The target is bacterial hypoxanthine phosphoribosyltransferase.

Target sequence: MKNDIERILYSEEEIRGKIKELGSRIAKDYAGKDVIFIGILKGSVMFMSDLLKEVNIPCRMDFMAVSSYGNSAVTSGVVRILKDLDFEIRDKDIIIVEDIIDSGVTLQYLIKYLKARKPRSVEIACLLNKPERRKVEIPVKYLGYDVPDYFLVGYGLDYAEKYRNLPYIAVLKEEIYK

Starting minibinder sequence: GDDGLDPDEVLDELDARLPDADPAEAFELAFEVVVEYFSAIYDRLSEEEANRREREFKRAFRRRYGSRFPFVD

Modelled complex:
Amino acid sequence: MKNDIERILYSEEEIRGKIKELGSRIAKDYAGKDVIFIGILKGSVMFMSDLLKEVNIPCRMDFMAVSSYGNSAVTSGVVRILKDLDFEIRDKDIIIVEDIIDSGVTLQYLIKYLKARKPRSVEIACLLNKPERRKVEIPVKYLGYDVPDYFLVGYGLDYAEKYRNLPYIAVLKEEIYK
Amino acid sequence: GDDGLDPDEVLDELDARLPDADPAEAFELAFEVVVEYFSAIYDRLSEEEANRREREFKRAFRRRYGSRFPFVD
Repeated sequence: MKNDIERILYSEEEIRGKIKELGSRIAKDYAGKDVIFIGILKGSVMFMSDLLKEVNIPCRMDFMAVSSYGNSAVTSGVVRILKDLDFEIRDKDIIIVEDIIDSGVTLQYLIKYLKARKPRSVEIACLLNKPERRKVEIPVKYLGYDVPDYFLVGYGLDYAEKYRNLPYIAVLKEEIYK
Repeated sequence: GDDGLDPDEVLDELDARLPDADPAEAFELAFEVVVEYFSAIYDRLSEEEANRREREFKRAFRRRYGSRFPFVD
């Protein structure tokens, strides 16, 4: 796996420091509120797990499993929901946790889907943002890093279900994915 | 139906509109029907009743459209 890596973009230590910063901000902003974190499987697992350890207030967690249906990553916000929420969210404060946002189209549909259930608020915590890939406007309140349009793996990010378990975020060598 | 929240009546109306829509339009229409239904039940009903109606609607929707519109679980 390490031989497939062109370079480390964010080390494990850098990610840890960023997550402490984000977790502290969230804890301050949501003190005294009934907050539920919703991780978007599978890529958000590493980020979600480490983030919640830094949010030192009472909170709940849940997950959704979603995918683009068919060949829609570029063309439409086609959404397949494989697992919906276990908790009712009416009148709750919601933070959606994503590993990376590129086009934002699938996330836009997911936000509409969740808002229909009348939560009190919906905000986004996102570790990586690819603004060059964006097709829709999505405000991100808790953002880790803006990144160039590199092919990234590690810390939950995969290529063909590989590399998720790397403890850092890295640029994958071009010969691996092309 | 009598309260406008009968899943089969709502989905019968969707069925009537789908033949006139191209694939992208059909997907958006179906998605909007789901979102509007959830919004209506959570606006009008108690939490317990809204949850029950959501499950009934999801079941009816999956029965008709599960392979075509896989955005309810």

Every structure and binding outcome described here is computed rather than measured.

## Step 1: D43T, L45M and S67G

In the starting binder, D43 on helix 2 forms a salt bridge with target K118. The backbones of loop residue L45 and helix 3 residue S67 hydrogen-bond to target R90 and Y69, respectively. According to the prediction, the triple variant binds worse than the parent sequence, the best design so far. M45 keeps its bond, but T43 only grazes K118 and G67 makes no lasting contact. Losing the charge pair may matter, though the edits cannot be separated.

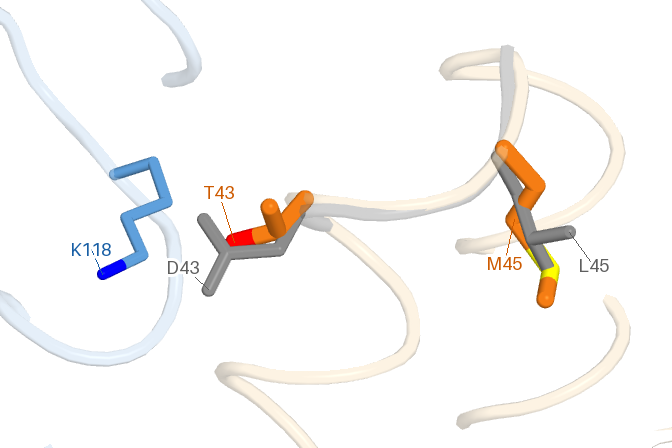
L45M and D43T near target K118, with old side chains in gray, new ones in orange and target residues in blue. Each close-up shows one of several predicted models, with close polar atoms joined by dashes; a bond that most other predictions lack is treated as absent in the text.

## Step 2: L45F

Binder L45, which bonds to target R90 through its backbone, becomes phenylalanine. Owing to this edit, the modelled complex weakens. The bond survives and binder E47 now rests against R90, so the contacts do not explain the decline.

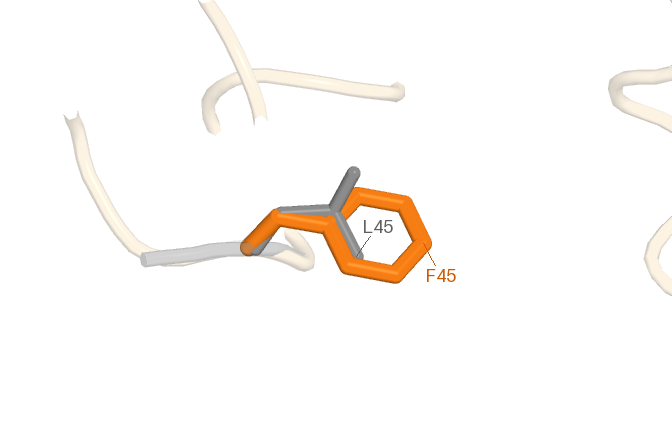
L45F, with no target residue close enough to be drawn.

## Step 3: F71L

F71, in the binder's C-terminal loop, only brushes target V79, I81 and Y113. The F71L variant is expected to bind far better, and it becomes the parent sequence. The L71 backbone hydrogen-bonds to Y113, while binder V35, Y42 and D73 gain packing against target Y113, R90 and K83, respectively. Binder E47 stops packing on target E88, and S67 loses its bond to target Y69. A smaller, more flexible hydrophobic side chain may let the loop and helix 2 settle more closely.

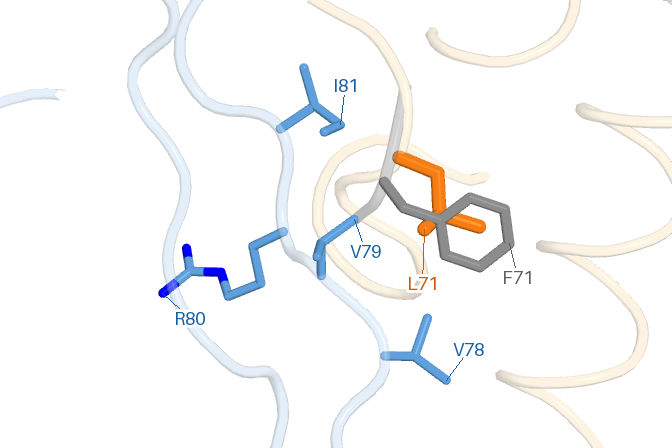
F71L beside target V78, V79, R80 and I81.

## Step 4: E32Y, F38V and Y42E

All three positions lie on the binder's helix 2. E32 pairs with target K112, and F38 packs against target Y113, A116 and R117. Y42 lies against target R90, R117 and K118, with a backbone bond to R90. The prediction has this variant binding far worse than the parent sequence. It finds no reliable pose, so new contacts cannot be assigned. Removing a salt bridge and two aromatic contact surfaces together plausibly undermines the helix's hold.

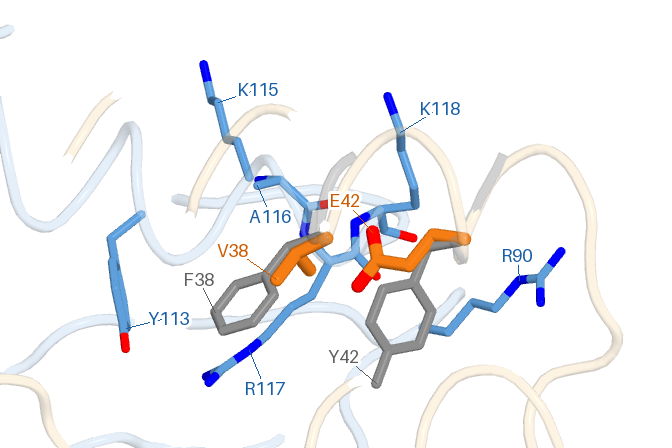
Y42E and F38V, laid onto the parent's pose, near target R90, Y113, A116, R117 and K118.

## Step 5: F31L, L45H and D73Q

Binder F31, on helix 2, spans target Y109, K112 and Y113, and L45 bonds to target R90. Loop residue D73 touches target K83 and D84, hydrogen-bonding to the D84 backbone despite their like charges. With these edits, the computed complex weakens greatly. H45 keeps its bond, but L31 reaches only Y109 and Q73 scarcely meets D84. Binder V35 and Y42 also lose their packing on target Y113 and R90. Leucine may be too small to replace the ring at 31, although no step tests it alone.

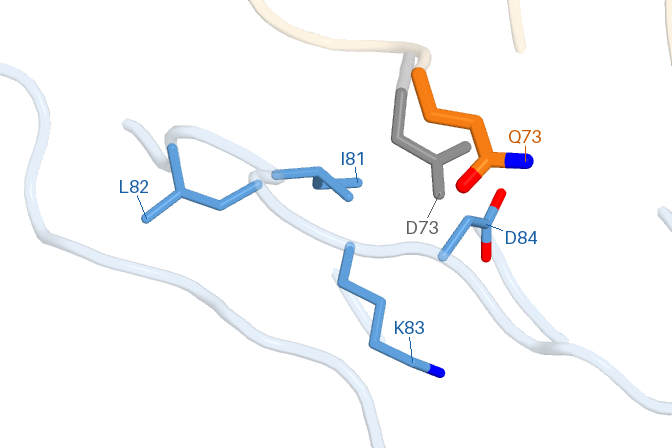
D73Q beside target I81, L82, K83 and D84.

## Step 6: F38I, S39A and D73R

Binder F38 packs against target Y113, A116 and R117. Its neighbor S39 hydrogen-bonds to target K118 and the A116 backbone, while D73 lies against target K83 and D84. This variant is predicted to bind far worse, and no dependable pose emerges. Alanine lacks serine's hydroxyl, isoleucine covers less surface than phenylalanine, and arginine reverses a charge. Any of these could contribute.

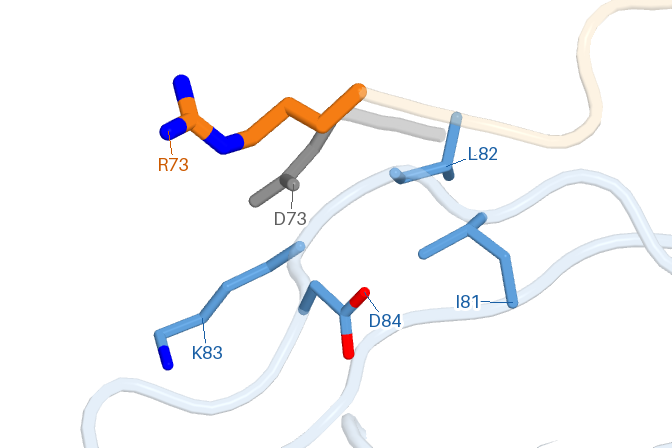
D73R with target I81, L82, K83 and D84.

## Step 7: V34I

Binder V34, on helix 2, makes only glancing contact with target Y113. According to the prediction, V34I binds worse than the parent sequence. I34 does pack against Y113, but binder V35 and L71 lose their contacts with that tyrosine, and D73 leaves target K83. The extra carbon seems to gain its contact by displacing others.

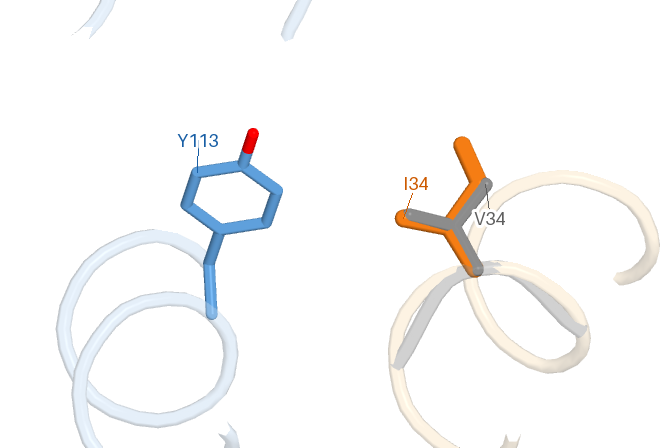
V34I next to target Y113.

## Step 8: R68Y

The backbone of binder R68, on helix 3, hydrogen-bonds to target Y69. Owing to R68Y, the modelled complex becomes much weaker. The bond remains, but binder V35 loses target K112 and Y113, and Y42 stops packing on target R90. These distant losses suggest a shift of helix 2, though the local contacts do not show why.

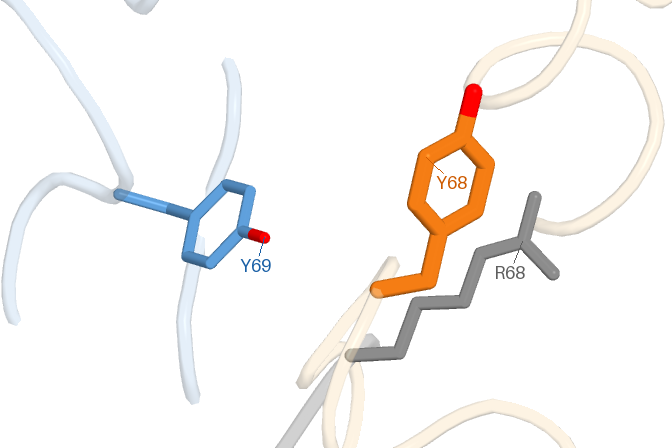
R68Y next to target Y69.

## Step 9: F27V

Binder F27, on helix 2, packs against target Y69 and V78. The F27V variant probably binds better, by the prediction, and becomes the parent sequence. Valine keeps both contacts, although binder V35 and Y42 lose their packing on target Y113 and R90. A compact side chain may suit these target loops better than a ring, but the contacts alone do not explain the gain.

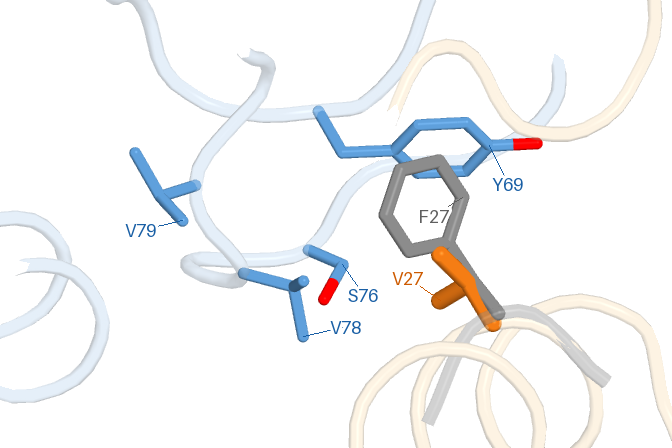
F27V among target Y69, S76, V78 and V79.

## Step 10: F38I

Binder F38, lying against target Y113, A116 and R117, is now edited alone. The prediction puts F38I far below the parent sequence. I38 keeps Y113 and A116 but not R117. Binder E28 gains target S76, while L71 loses its bond to Y113 and D73 stops packing on target K83 and D84. In this background, the ring appears to support the seating of the C-terminal loop.

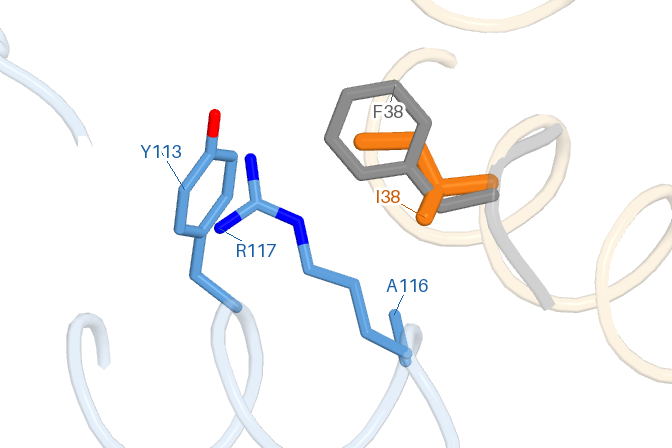
F38I facing target Y113, A116 and R117.

## Step 11: E47L

Binder E47, on helix 3, sits near the like-charged target E88. After E47L, the computed complex holds about as well as before, and the edit is not kept. L47 removes the charge and packs against target R90. The lack of benefit suggests that the repulsion costs little.

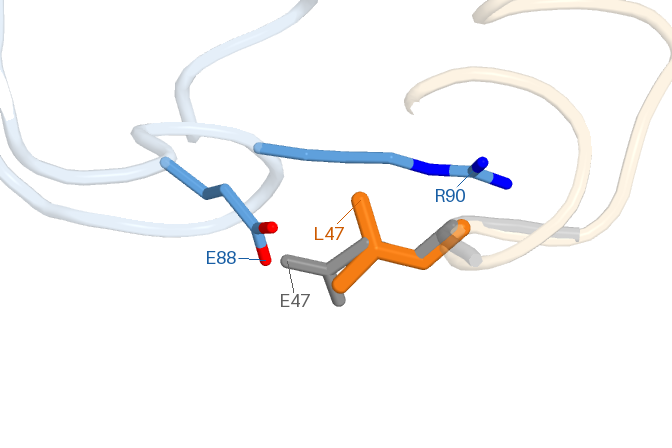
E47L near target E88 and R90.

## Step 12: E47W

The same binder glutamate, close to target E88, now becomes tryptophan. The E47W variant is expected to bind worse. W47 packs against E88. Since leucine also removes the charge and is tolerated, the bulk of the indole ring is the likelier problem.

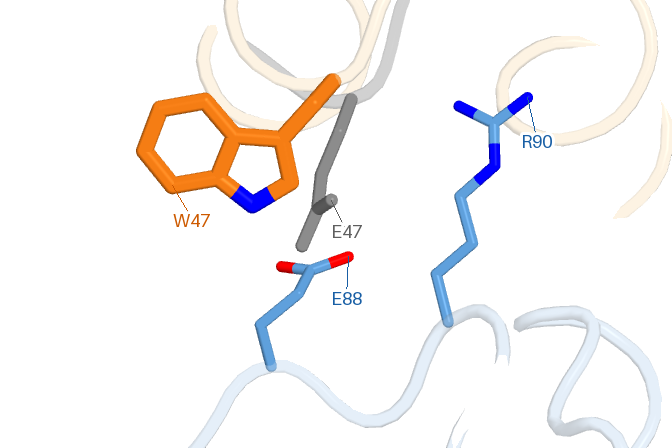
E47W near target E88 and R90.

## Step 13: F38I, N51R and D73Q

Binder F38 packs against target Y113, A116 and R117. N51, on helix 3, touches and hydrogen-bonds to target E88, and D73 lies against target K83 and D84. According to the prediction, this variant binds better, and all three edits enter the parent sequence.

I38 again keeps Y113 and A116, R51 forms a salt bridge with E88, and Q73 packs against target L82. The binder's loop rearranges: the backbone bond to target I81 passes from P70 to L71, P70 bonds to target R80, and L71 gives up its bond to Y113 and packs on target Y69. Binder E28 stops packing on target Y109.

F38I alone is strongly unfavorable in the same background, so its partners evidently compensate. The new salt bridge and the removal of an acid near D84 are both plausible causes, but neither is tested alone.

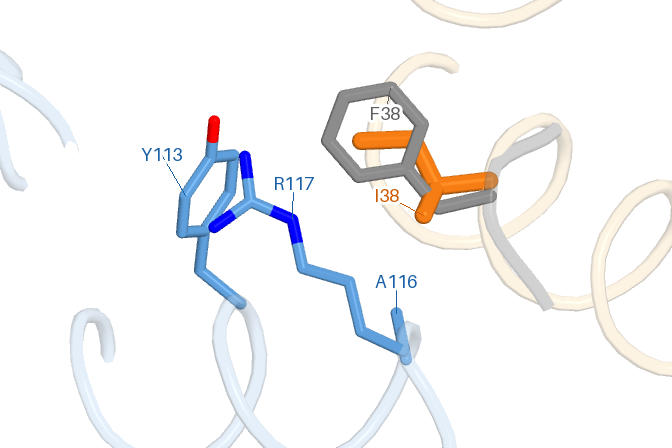
F38I, one of this step's edits, with target Y113, A116 and R117.

## Step 14: P70V

Binder loop residue P70 packs against target Y69 and R80, with a backbone bond to R80. Owing to P70V, the predicted complex weakens sharply. V70 still touches R80 but bonds to Y69 instead. Binder R68 and L71 lose their bonds to target Y69 and I81, although E28 regains packing on target Y109. Proline restricts the backbone and probably holds the loop in the shape those bonds require.

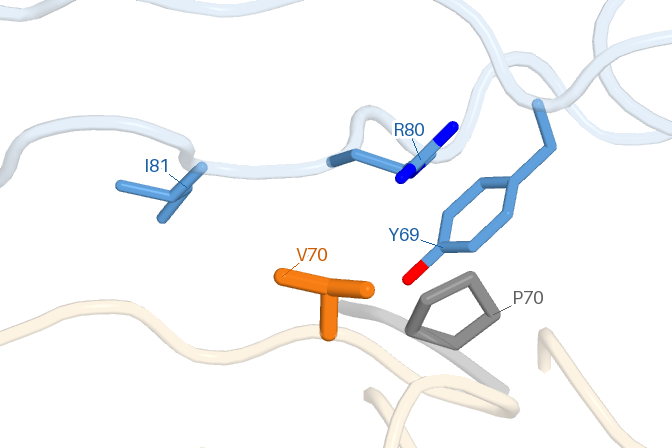
P70V beside target Y69, R80 and I81.

## Step 15: K58L

Binder K58, on helix 3, forms a salt bridge with target D84 while lying near the positively charged target R117. The K58L variant binds worse in the model. L58 only skims target Y113, and binder Q73 gains a backbone bond with target I81. The salt bridge appears to be worth more than relief from the nearby like charge.

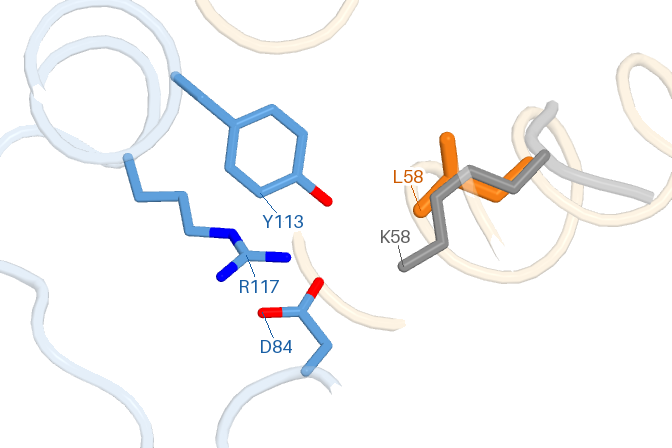
K58L among target D84, Y113 and R117.

## Step 16: A40W

Binder A40, on helix 2, has no persistent contact with the target. According to the prediction, A40W binds about as well as the parent sequence, and it is not kept. Tryptophan makes no lasting contact either, presumably because this position points away from the interface.

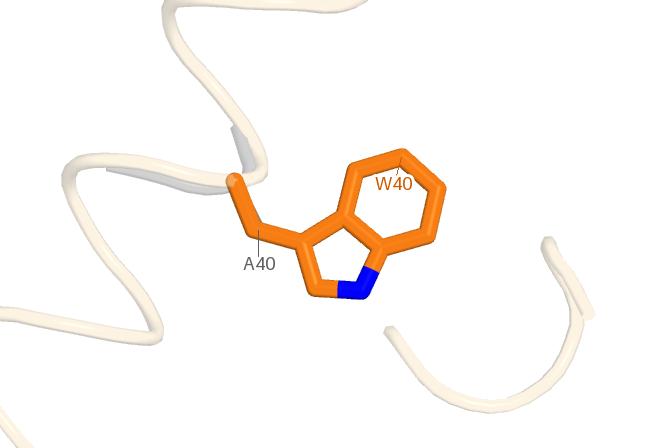
A40W, with no target residue near enough to be drawn.

## Step 17: S46P, E48R and R53H

Binder loop residue S46 just grazes target R90, while E48 and R53 on helix 3 make no regular target contact. With these edits, the modelled complex stays about as strong, and the parent sequence is retained. P46 still only grazes R90, and R48 and H53 remain out of contact, which probably explains the indifference.

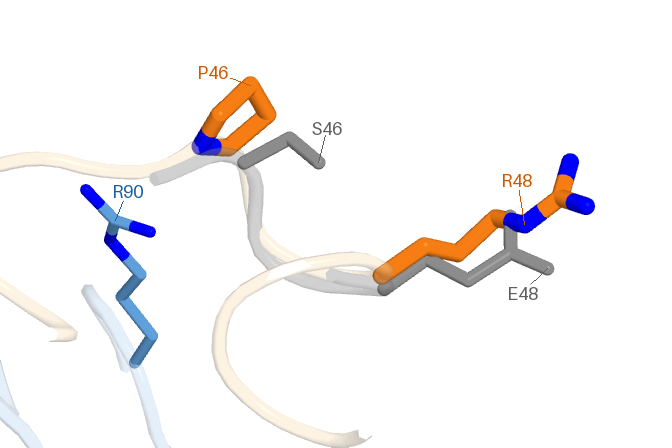
S46P and E48R near target R90.

## The final design

The best design is the step 13 variant, carrying F27V, F38I, N51R, F71L and D73Q. It is predicted to bind far better than the start, with a confidently modelled interface.

Final sequence: GDDGLDPDEVLDELDARLPDADPAEAVELAFEVVVEYISAIYDRLSEEEARRREREFKRAFRRRYGSRFPLVQ

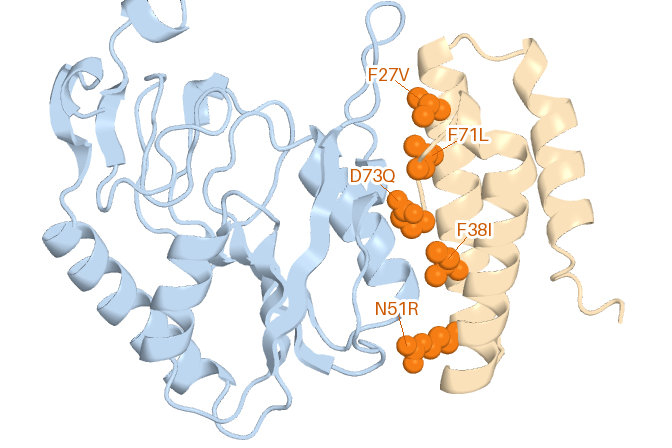
The final complex, with the target in pale blue, the binder in pale orange and side chains that differ from the start as orange spheres.

## What the predictions favor

The predictions favor hydrophobic packing from the binder's helix 2: a compact valine at 27 against target Y69 and V78, and probably aromatic rings at 31, against target Y109 and Y113, and at 42, against target R90, R117 and K118. Binder position 38 covers target Y113 and A116, but isoleucine is favored there only alongside R51 and Q73. In the C-terminal loop, proline at 70 and leucine at 71 suit backbone bonding to target R80 and I81.

Complementary polar groups surround this packing. Binder S39 and D43 meet target K118, R51 pairs with target E88, E54 with target R117, and K58 with target D84. Of these, only K58 is tested alone.

The predictions disfavor added bulk at binder position 34, large rings at 45, 47 and 68, and loss of P70 or K58. Edits at the peripheral positions 40, 46, 48 and 53 bring no computed gain.